Nanobody changes against a PIN-family toxin component from a Poribacteria bacterium

The target is the putative toxin component, PIN family, of a toxin-antitoxin system from a Poribacteria bacterium.

Target sequence: MPLRTCAMRNRSRIYRATLDTNVFLRSLLSLSGINARAVDLWKDESFILVLSDEIIDEITDVLFRPNLMNLGAYTSSDVQTLIELIYEDAIIVESRNDFQLCRDPNDDKFINCAIVGRVHYLTSGDKDFLEDEALKKALYEYGITVLSASDFVAQIEKSIILENDEK

Starting nanobody, numbered sequentially along the chain: QVQLVESGGGLVRTGGSLRLSCAASGSIDRLNLMKWYRQAPGLQREWIATIDSAGLIKYASSVEGRFTGSRENEETVYLYLNNLEPEDTAVYYCEVDFPRTITYYWGQGTQVTVSS

The two are predicted to dock like this:
């Protein structure tokens, strides 16, 4: 059994996060990029992924688009493996329209998921989303920090390092 | 299966201080997040602080610098309310959150009333 797996079981710092659809797509398009690293941290149980049925539907719809699959970076088997892992290990919350932080209706599903799922982090690759200071301030009052994929990875890796040093 | 009891509320003058306590009992997973919320009359419940299993604390902007949380162990947390204002008048609730699920339990709440 790998030592990393045993260490992860004893972690005293673990957080919930929602990742946007582009993180999953880009993780399959490039196995060495920051988005693949974010997904690998989830697979290593370094944080708990929270999604909704609407987001899983979007992920599925996007990843099975013929023009993306025809790029040849990933197969239908890769998508099926990812979706099976999501159903096995992610927390899936019901979609609700209880929050009025609307900008783009397609973005509201991630905000609602993050709030209903009581996540600590909401990760987006959308620069317009990341630059919306009013939205980020509103989400912070729910205890939610909005991060880029790179900042999210850095935050989770910092948490692992600090936990190991405090032993 | 999990029970939470808040205590330490009361009536205090503006500028005063209180210490709230929350004690959890029952089947408590050691990996938990303990949170503080408050609810003023006619308003929605407002998140105040989250204290993780290692005692790391994150505060809402409305109370940062005035309120201080601490964690004694897996079952007990405190909230120190300093420089209280009348707008801090609310019922204060403790919550325990189990990270692997969206499973959480609330206490009964403790009333804090800040008079001028």
């Amino acid at each position: 059994m790998p030592l990393r797996t045993c260490a992860m079981r004893n972690r005293s710092r673990i957080y919930r996060a929602t990742l946007d659809t582009n993180v999953f797509l880009r993780s399959l398009l490039s196995l060495s990029g920051i988005n693949a690293r974010a997904v690998d941290l989830w697979k290593d149980e370094s944080f708990i992924l929270v999604l909704s049925d609407e987001i899983i539907d979007e992920i599925t719809d996007v990843l099975f688009r013929p023009n993306l699959m025809n790029l040849g970076a990933y197969t239908s088997s890769d998508v099926q493996t990812l979706i099976e892992l999501i159903y096995e290990d992610a927390i899936i919350v019901e979609s609700r329209n209880d929050f009025q932080l609307c900008r783009d209706p397609n973005d509201d599903k991630f905000i609602n998921c993050a709030i209903v799922g009581r996540v600590h982090y909401l990760t987006s690759g959308d620069k317009d989303f990341l630059e919306d200071e009013a939205l980020k301030k509103a989400l912070y009052e729910y205890g939610i920090t909005v991060l880029s994929a790179s900042d999210f990875v850095a935050q989770i890796e910092k948490s692992i390092i600090l936990e190991n040093d405090e032993k | 299966q999990v029970q939470l009891v808040e205590s330490g509320g009361g009536l205090v003058r503006t500028g005063g201080s209180l210490r709230l306590s929350c004690a959890a009992s029952g089947s408590i997973d050691r990996l938990n997040l303990m949170k503080w919320y408050r609810q003023a009359p006619g308003l929605q419940r407002e998140w105040i602080a989250t204290i993780d299993s290692a005692g790391l604390i994150k505060y809402a902007s409305s109370v940062e610098g005035r309120f201080t949380g601490s964690r004694e162990n897996e079952e007990t947390v405190y909230l120190y309310l300093n420089n209280l204002e009348p707008e801090d008048t609310a019922v204060y609730y403790c919550e325990v959150d189990f990270p692997r699920t969206i499973t959480y339990y609330w206490g009964q709440g403790t009333q804090v009333t800040v008079s001028s």

Every structure and every verdict on binding below is computed by structure prediction; none of it has been measured.

Problem 1. Give me a call on L to V at position 33, in CDR1 of the starting nanobody: keep, cut, or indifferent?

Solution. Cut; predicted binding worsens. In the starting design, L33 packs against H120 of the target. With V33 the model finds no placement it can trust, so there is no new contact to read. Valine is shorter than leucine and branches right beside the backbone, which may let it fill the space against H120 less well. The starting design remains the current lead.

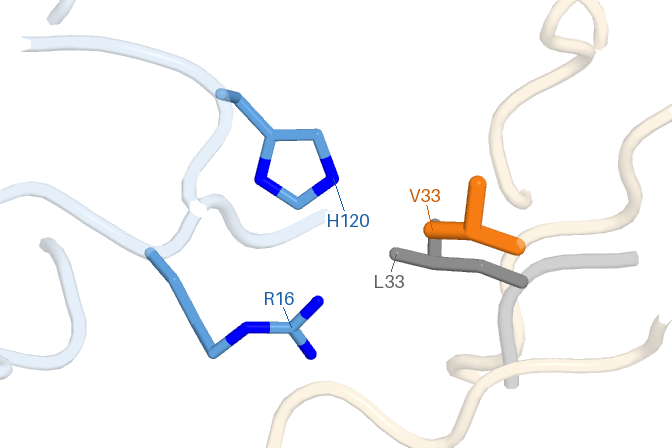
Close-up of L to V at binder position 33, with target residues R16 and H120 drawn; the old side chain is gray, the new one orange and the target's residues blue. The close-ups each come from a single predicted structure, whose polar contacts are dashed; the discussion ignores those that don't recur across predictions.

Problem 2. Judge the variant with L to R at position 31, also in CDR1: does predicted binding to the target drop?

Solution. No, it holds about steady. L31 packs on the target's S12 and I14, while R31 lies against N10 and R11 instead. Elsewhere, the binder's W47 loses its packing on Y142. One set of contacts is traded for another, and arginine's positive charge probably has little to gain beside the target's own R11. With no predicted advantage, the change is not carried forward.

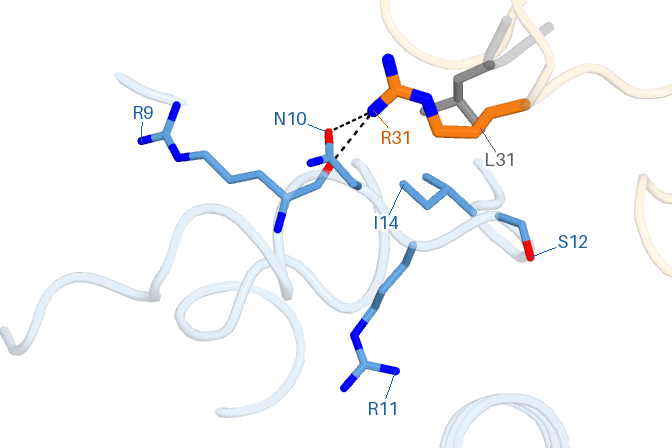
Close-up of L to R at binder position 31, with target residues R9, N10, R11, S12 and I14 drawn.

Problem 3. Would the variant with L to D at position 31 (CDR1) and S to N at position 53 (CDR2) be preferred over the current lead for engaging the target?

Solution. Yes, it is predicted to bind better. D31 still packs on I14 but gives up S12. S53 only grazes S12, whereas N53 packs on I14. There are costs: A54 loses its packing on R13, and the binder's R100 now sits near R13, a pairing of like charges. An acid at position 31 may suit a neighborhood containing R11 and R13, although no salt bridge is modelled there. The two changes arrive together, so neither can claim the gain. Both are carried forward in the new lead.

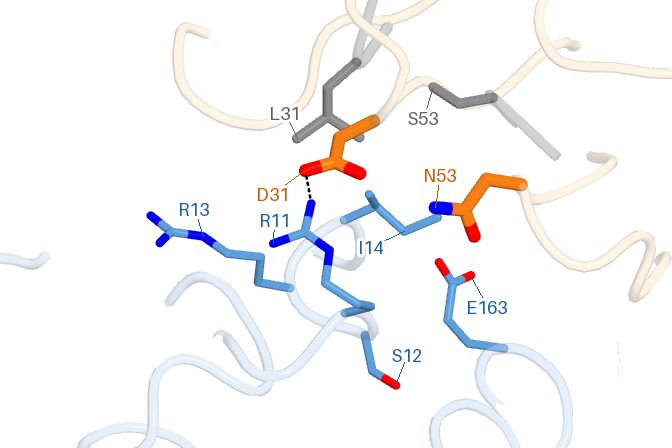
Close-up of L to D at binder position 31 and S to N at position 53, with target residues R11, S12, R13, I14 and E163 drawn.

Problem 4. If you have time, could you check for me whether E to N at position 95, in CDR3, gives the target a stronger partner than the current lead?

Solution. No, a weaker one is predicted. E95 forms a salt bridge with the target's R118. N95 is polar but uncharged, so it cannot replace that bridge, and the model offers no dependable pose for the variant. Losing the negative charge opposite R118 is the likely reason for the decline. The current lead keeps E95.

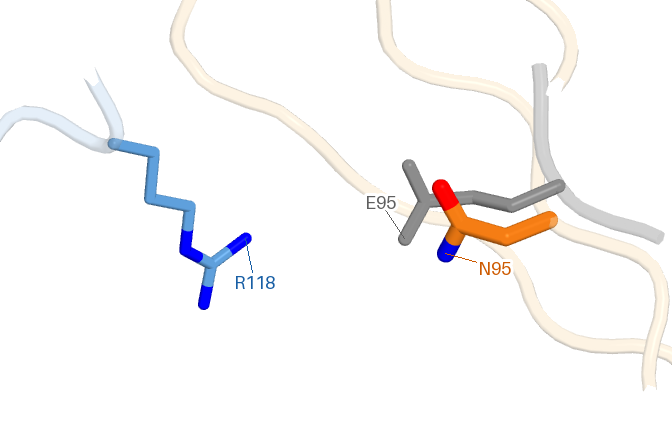
Close-up of E to N at binder position 95, with target residue R118 drawn.

Problem 5. Characterise the predicted binding outcome of D to L at position 97, in CDR3.

Solution. Severely impaired binding. D97 makes a salt bridge with the target's R16. Leucine carries no charge and cannot make one, and the model no longer places the binder reliably. The likely lesson is that a greasy side chain is a poor substitute for an acid facing R16. D97 stays in the current lead.

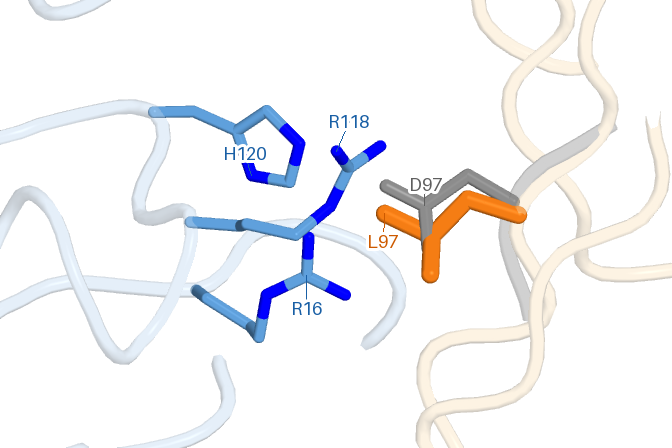
Close-up of D to L at binder position 97, the variant laid onto the earlier design's pose, with target residues R16, R118 and H120 drawn.

Problem 6. Would you keep or drop the variant with Y to F at position 59 (CDR2), D to E at position 97 (CDR3) and R to W at position 100 (CDR3)?

Solution. Drop it; predicted binding suffers. Some of the new contacts look attractive: E97 bridges to both R16 and R118, and W100 packs on I48, where R100 had sat near the like-charged R13. Against that, position 59 loses the hydrogen bond its backbone makes to Y140, and I102 no longer packs on R16. The contacts do not settle which change does the harm, and a gain in salt bridges evidently does not guarantee a better prediction. None of the three is carried forward.

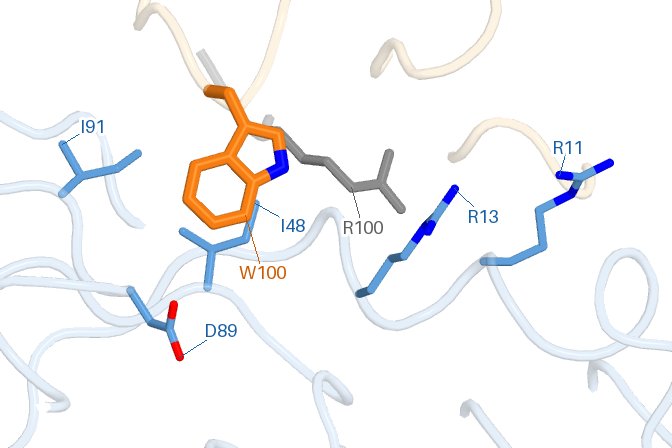
Close-up of R to W at binder position 100, with target residues R11, R13, I48, D89 and I91 drawn.

Problem 7. Give me a call on N to Y at position 53, in CDR2: keep, cut, or indifferent?

Solution. Cut; predicted binding worsens. Y53 still packs on I14, as N53 does, and the binder's L56 gains packing on R11. The losses lie nearby: D52 no longer packs on Y15, K58 loses its hydrogen bond to T145, and the backbone of Y59 loses its hydrogen bond to Y140. Tyrosine is much larger than asparagine, and its bulk may be what disturbs these neighbors. The current lead keeps N53.

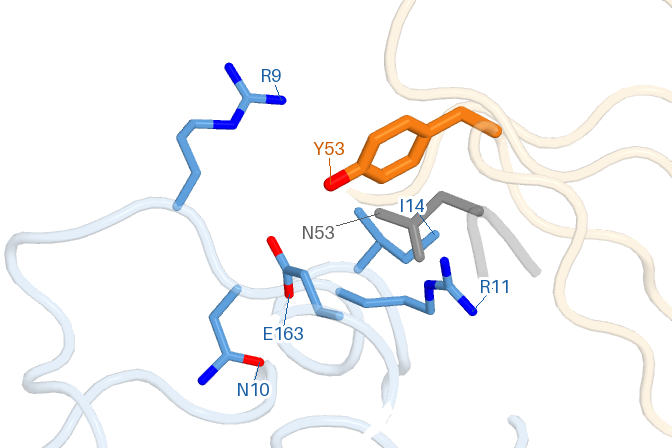
Close-up of N to Y at binder position 53, with target residues R9, N10, R11, I14 and E163 drawn.

Problem 8. Judge the variant with R to H at position 100, I to K at position 102 and Y to F at position 104, all in CDR3: does predicted binding to the target drop?

Solution. Yes, it drops sharply. In the current lead, R100 lies near R13, I102 packs on R16, I91 and G117, and Y104 packs on R118. The model gives no reliable placement for the variant, so the fate of each contact is unknown. K102 is a plausible culprit, since it puts a positive charge where a nonpolar side chain had rested beside R16, but the trio does not isolate it. All three original residues stay.

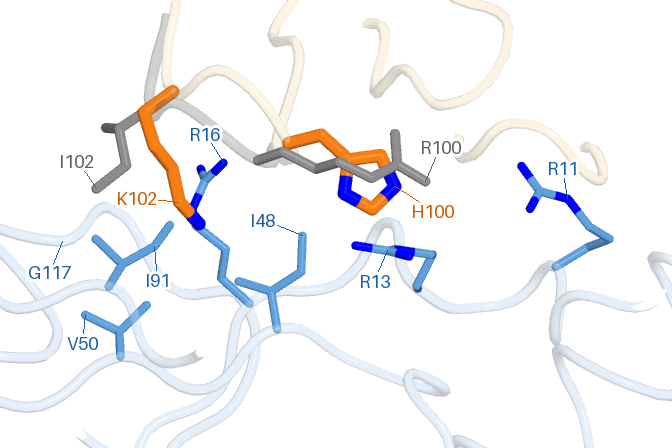
Close-up of R to H at binder position 100 and I to K at position 102, the variant laid onto the earlier design's pose, with target residues R11, R13, R16, I48, V50, I91 and G117 drawn.

Problem 9. Would the variant with A to I at position 54 (CDR2) and E to W at position 95 (CDR3) be preferred over the current lead for engaging the target?

Solution. No, the current lead is predicted to bind far better. A54 only skims E163 and E166, while E95 holds the salt bridge with R118. Tryptophan has no negative charge to keep that bridge, which agrees with the earlier loss from asparagine at the same position. Still, A54I comes along with it, and without a trustworthy pose its share cannot be judged. Neither change is carried forward.

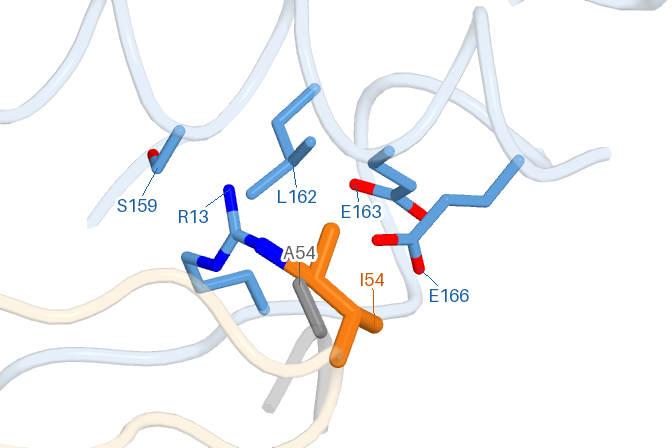
Close-up of A to I at binder position 54, with target residues R13, S159, L162, E163 and E166 drawn.

Problem 10. If you have time, could you check for me whether R to K at position 30 (CDR1), Y to R at position 59 (CDR2) and D to N at position 97 (CDR3) together give the target a stronger partner than the current lead?

Solution. No, a much weaker one is predicted. R30 has no lasting contact with the target, Y59 offers a backbone hydrogen bond to Y140, and D97 bridges to R16. N97 resembles aspartate in size but lacks its charge, so the loss of that bridge is a reasonable suspect, in keeping with the leucine result. The variant has no dependable pose, and the shares of the other two changes remain unknown. The current lead stands.

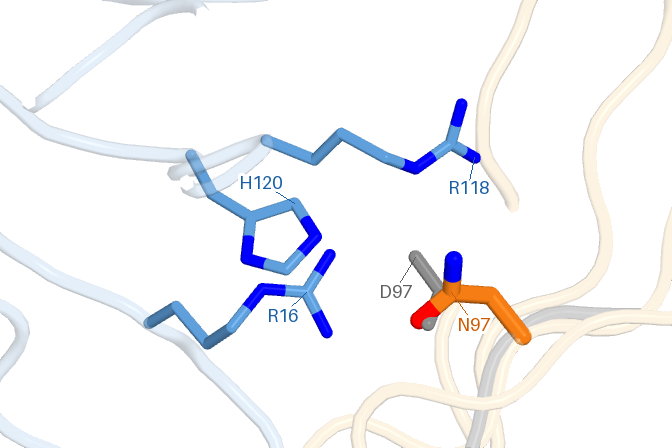
Close-up of D to N at binder position 97, the variant laid onto the earlier design's pose, with target residues R16, R118 and H120 drawn.

Problem 11. Characterise the predicted binding outcome of P to V at position 99, in CDR3.

Solution. Improved binding. P99 packs on I14, and its backbone hydrogen-bonds to R16. V99 keeps both contacts and adds packing on Y15. Elsewhere, A54 gains R13 and K58 gains H120, while L33 loses H120 and N53 loses I14; R100 also moves away from the like-charged R13. Valine's nonpolar side chain probably suits the surface formed by I14 and Y15. This single change is carried forward in the new lead.

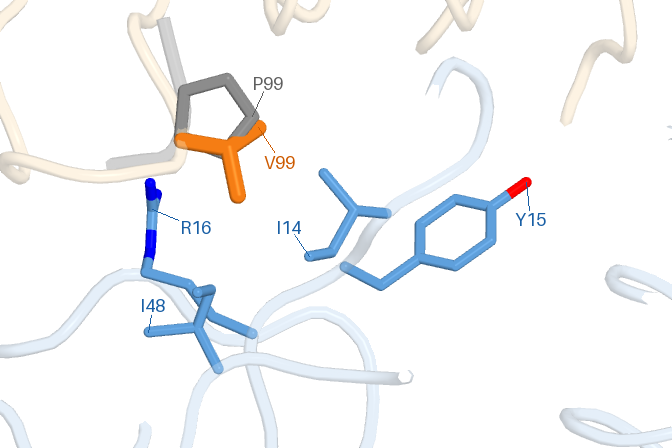
Close-up of P to V at binder position 99, with target residues I14, Y15, R16 and I48 drawn.

Problem 12. Would you keep or drop the variant with D to N at position 29 (CDR1), A to P at position 54 (CDR2) and G to E at position 55 (CDR2)?

Solution. Keep it; predicted binding improves. Position 29 has no steady contact before or after. P54 gives up the packing A54 had on R13, while E55 packs on L162, which G55 does not reach. The whole pose shifts: L33 now packs on R13 and H120, and K35 hydrogen-bonds to H120. In exchange, D31 loses I14, W47 loses E141 and K58 loses H120. The added reach of glutamate over glycine may help, but the three changes cannot be separated. All are carried forward in the new lead.

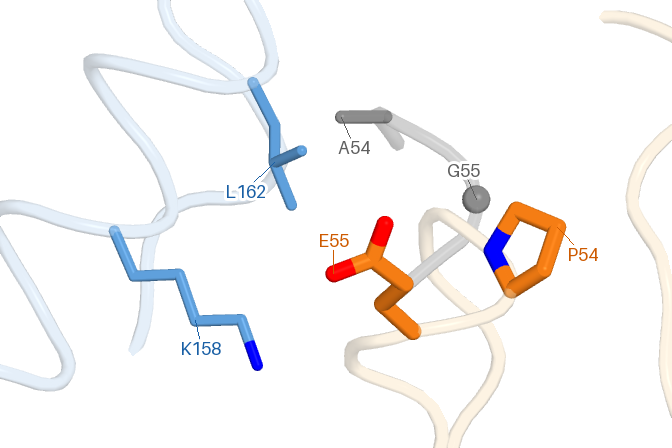
Close-up of A to P at binder position 54 and G to E at position 55, the old binder laid onto the new pose, with target residues K158 and L162 drawn.

Problem 13. Give me a call on L to I at position 33, in CDR1: keep, cut, or indifferent?

Solution. Cut; predicted binding worsens greatly. L33 packs on R13, Y15 and H120, but I33 keeps only H120. The pose shifts as well, costing the K35 hydrogen bond to H120, the packing of E55 on L162 and that of L56 on K158. Isoleucine has the same atoms as leucine in a different arrangement, so shape, more than greasiness, is the likely issue. L33 stays.

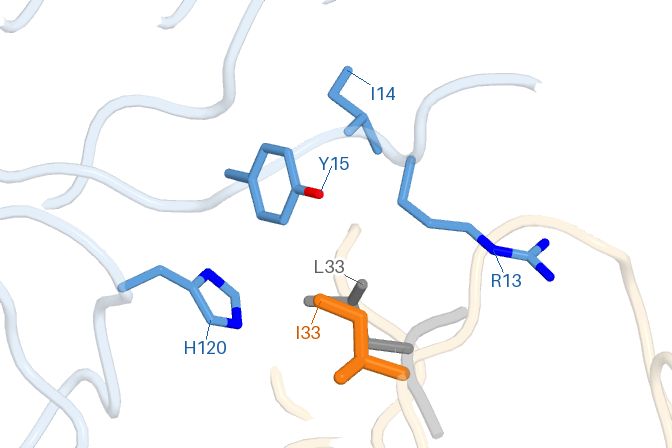
Close-up of L to I at binder position 33, with target residues R13, I14, Y15 and H120 drawn.

Problem 14. Judge the variant with R to L at position 30 (CDR1), L to D at position 56 (CDR2) and F to S at position 98 (CDR3): does predicted binding to the target drop?

Solution. Yes, it drops heavily. L56 has the most to lose, since it packs on K158, S159 and L162; R30 and F98 make only passing contact with R13 and R16. Charged D56 is a poor match for nonpolar L162, which may contribute. With three changes at once and no reliable pose, though, the blame cannot be fixed. The current lead is unchanged.

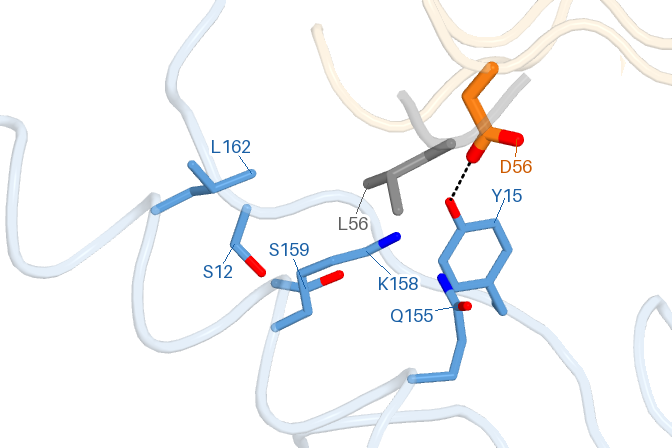
Close-up of L to D at binder position 56, with target residues S12, Y15, Q155, K158, S159 and L162 drawn.

Problem 15. Would the variant with L to I at position 33 (CDR1) and K to Q at position 58 (CDR2) be preferred over the current lead for engaging the target?

Solution. No, the current lead is predicted to bind better. I33 packs on S12, Y15 and H120, losing R13. Q58 leaves Y121, packs on Y140 and hydrogen-bonds to T145. The shifted pose also gives Y37 a hydrogen bond to R118 and W47 packing on E141 and Y142. The losses are the K35 hydrogen bond to H120, D52 packing on R13 and L56 packing on K158. Isoleucine's shape may again be the weak point, but the contacts alone do not explain the verdict. Neither change is kept.

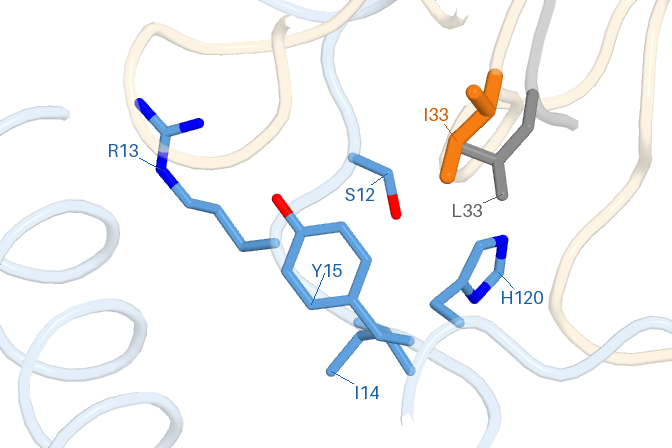
Close-up of L to I at binder position 33, with target residues S12, R13, I14, Y15 and H120 drawn.

The overall best is therefore the lead formed at Problem 12. It carries D29N, L31D, S53N, A54P, G55E and P99V, and is predicted to bind far better than the starting design, with moderate confidence in its modelled interface.

Final sequence: QVQLVESGGGLVRTGGSLRLSCAASGSINRDNLMKWYRQAPGLQREWIATIDNPELIKYASSVEGRFTGSRENEETVYLYLNNLEPEDTAVYYCEVDFVRTITYYWGQGTQVTVSS

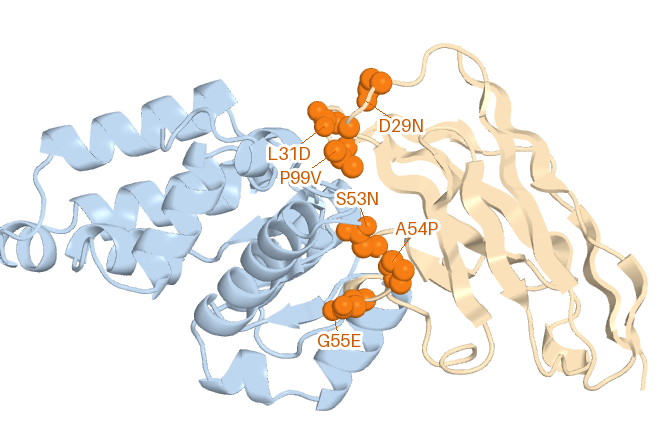
The whole final complex, with the target in pale blue, the binder in pale orange and the side chains that differ from the start as orange spheres.

What does this target want from a binder? The predictions favor acids in CDR3 facing its arginines: E95 for R118 and D97 for R16. Uncharged replacements at either position always accompany a loss, and single changes isolate the effect at both. Glutamate at 97 keeps the charge but appears only in a losing trio, so aspartate is the safer choice, not a proven optimum.

Position 33 favors leucine, packed on R13, Y15 and H120; valine and isoleucine both fare worse. Position 99 favors valine over proline, near I14, Y15 and I48. Nonpolar side chains also look sensible at 56, against L162, and at 102, beside I91 and R16, though the evidence there comes from grouped changes.

At position 53, asparagine is favored over bulky tyrosine. Aspartate at 31 belongs to a winning pair, while arginine there brings no gain. Glutamate at 55 comes with a winning trio and packs on L162, but its own contribution is unproven. The things to avoid are removing the acids at 95 and 97, reshaping L33 and crowding position 53; adding positive charge at 102 also looks risky.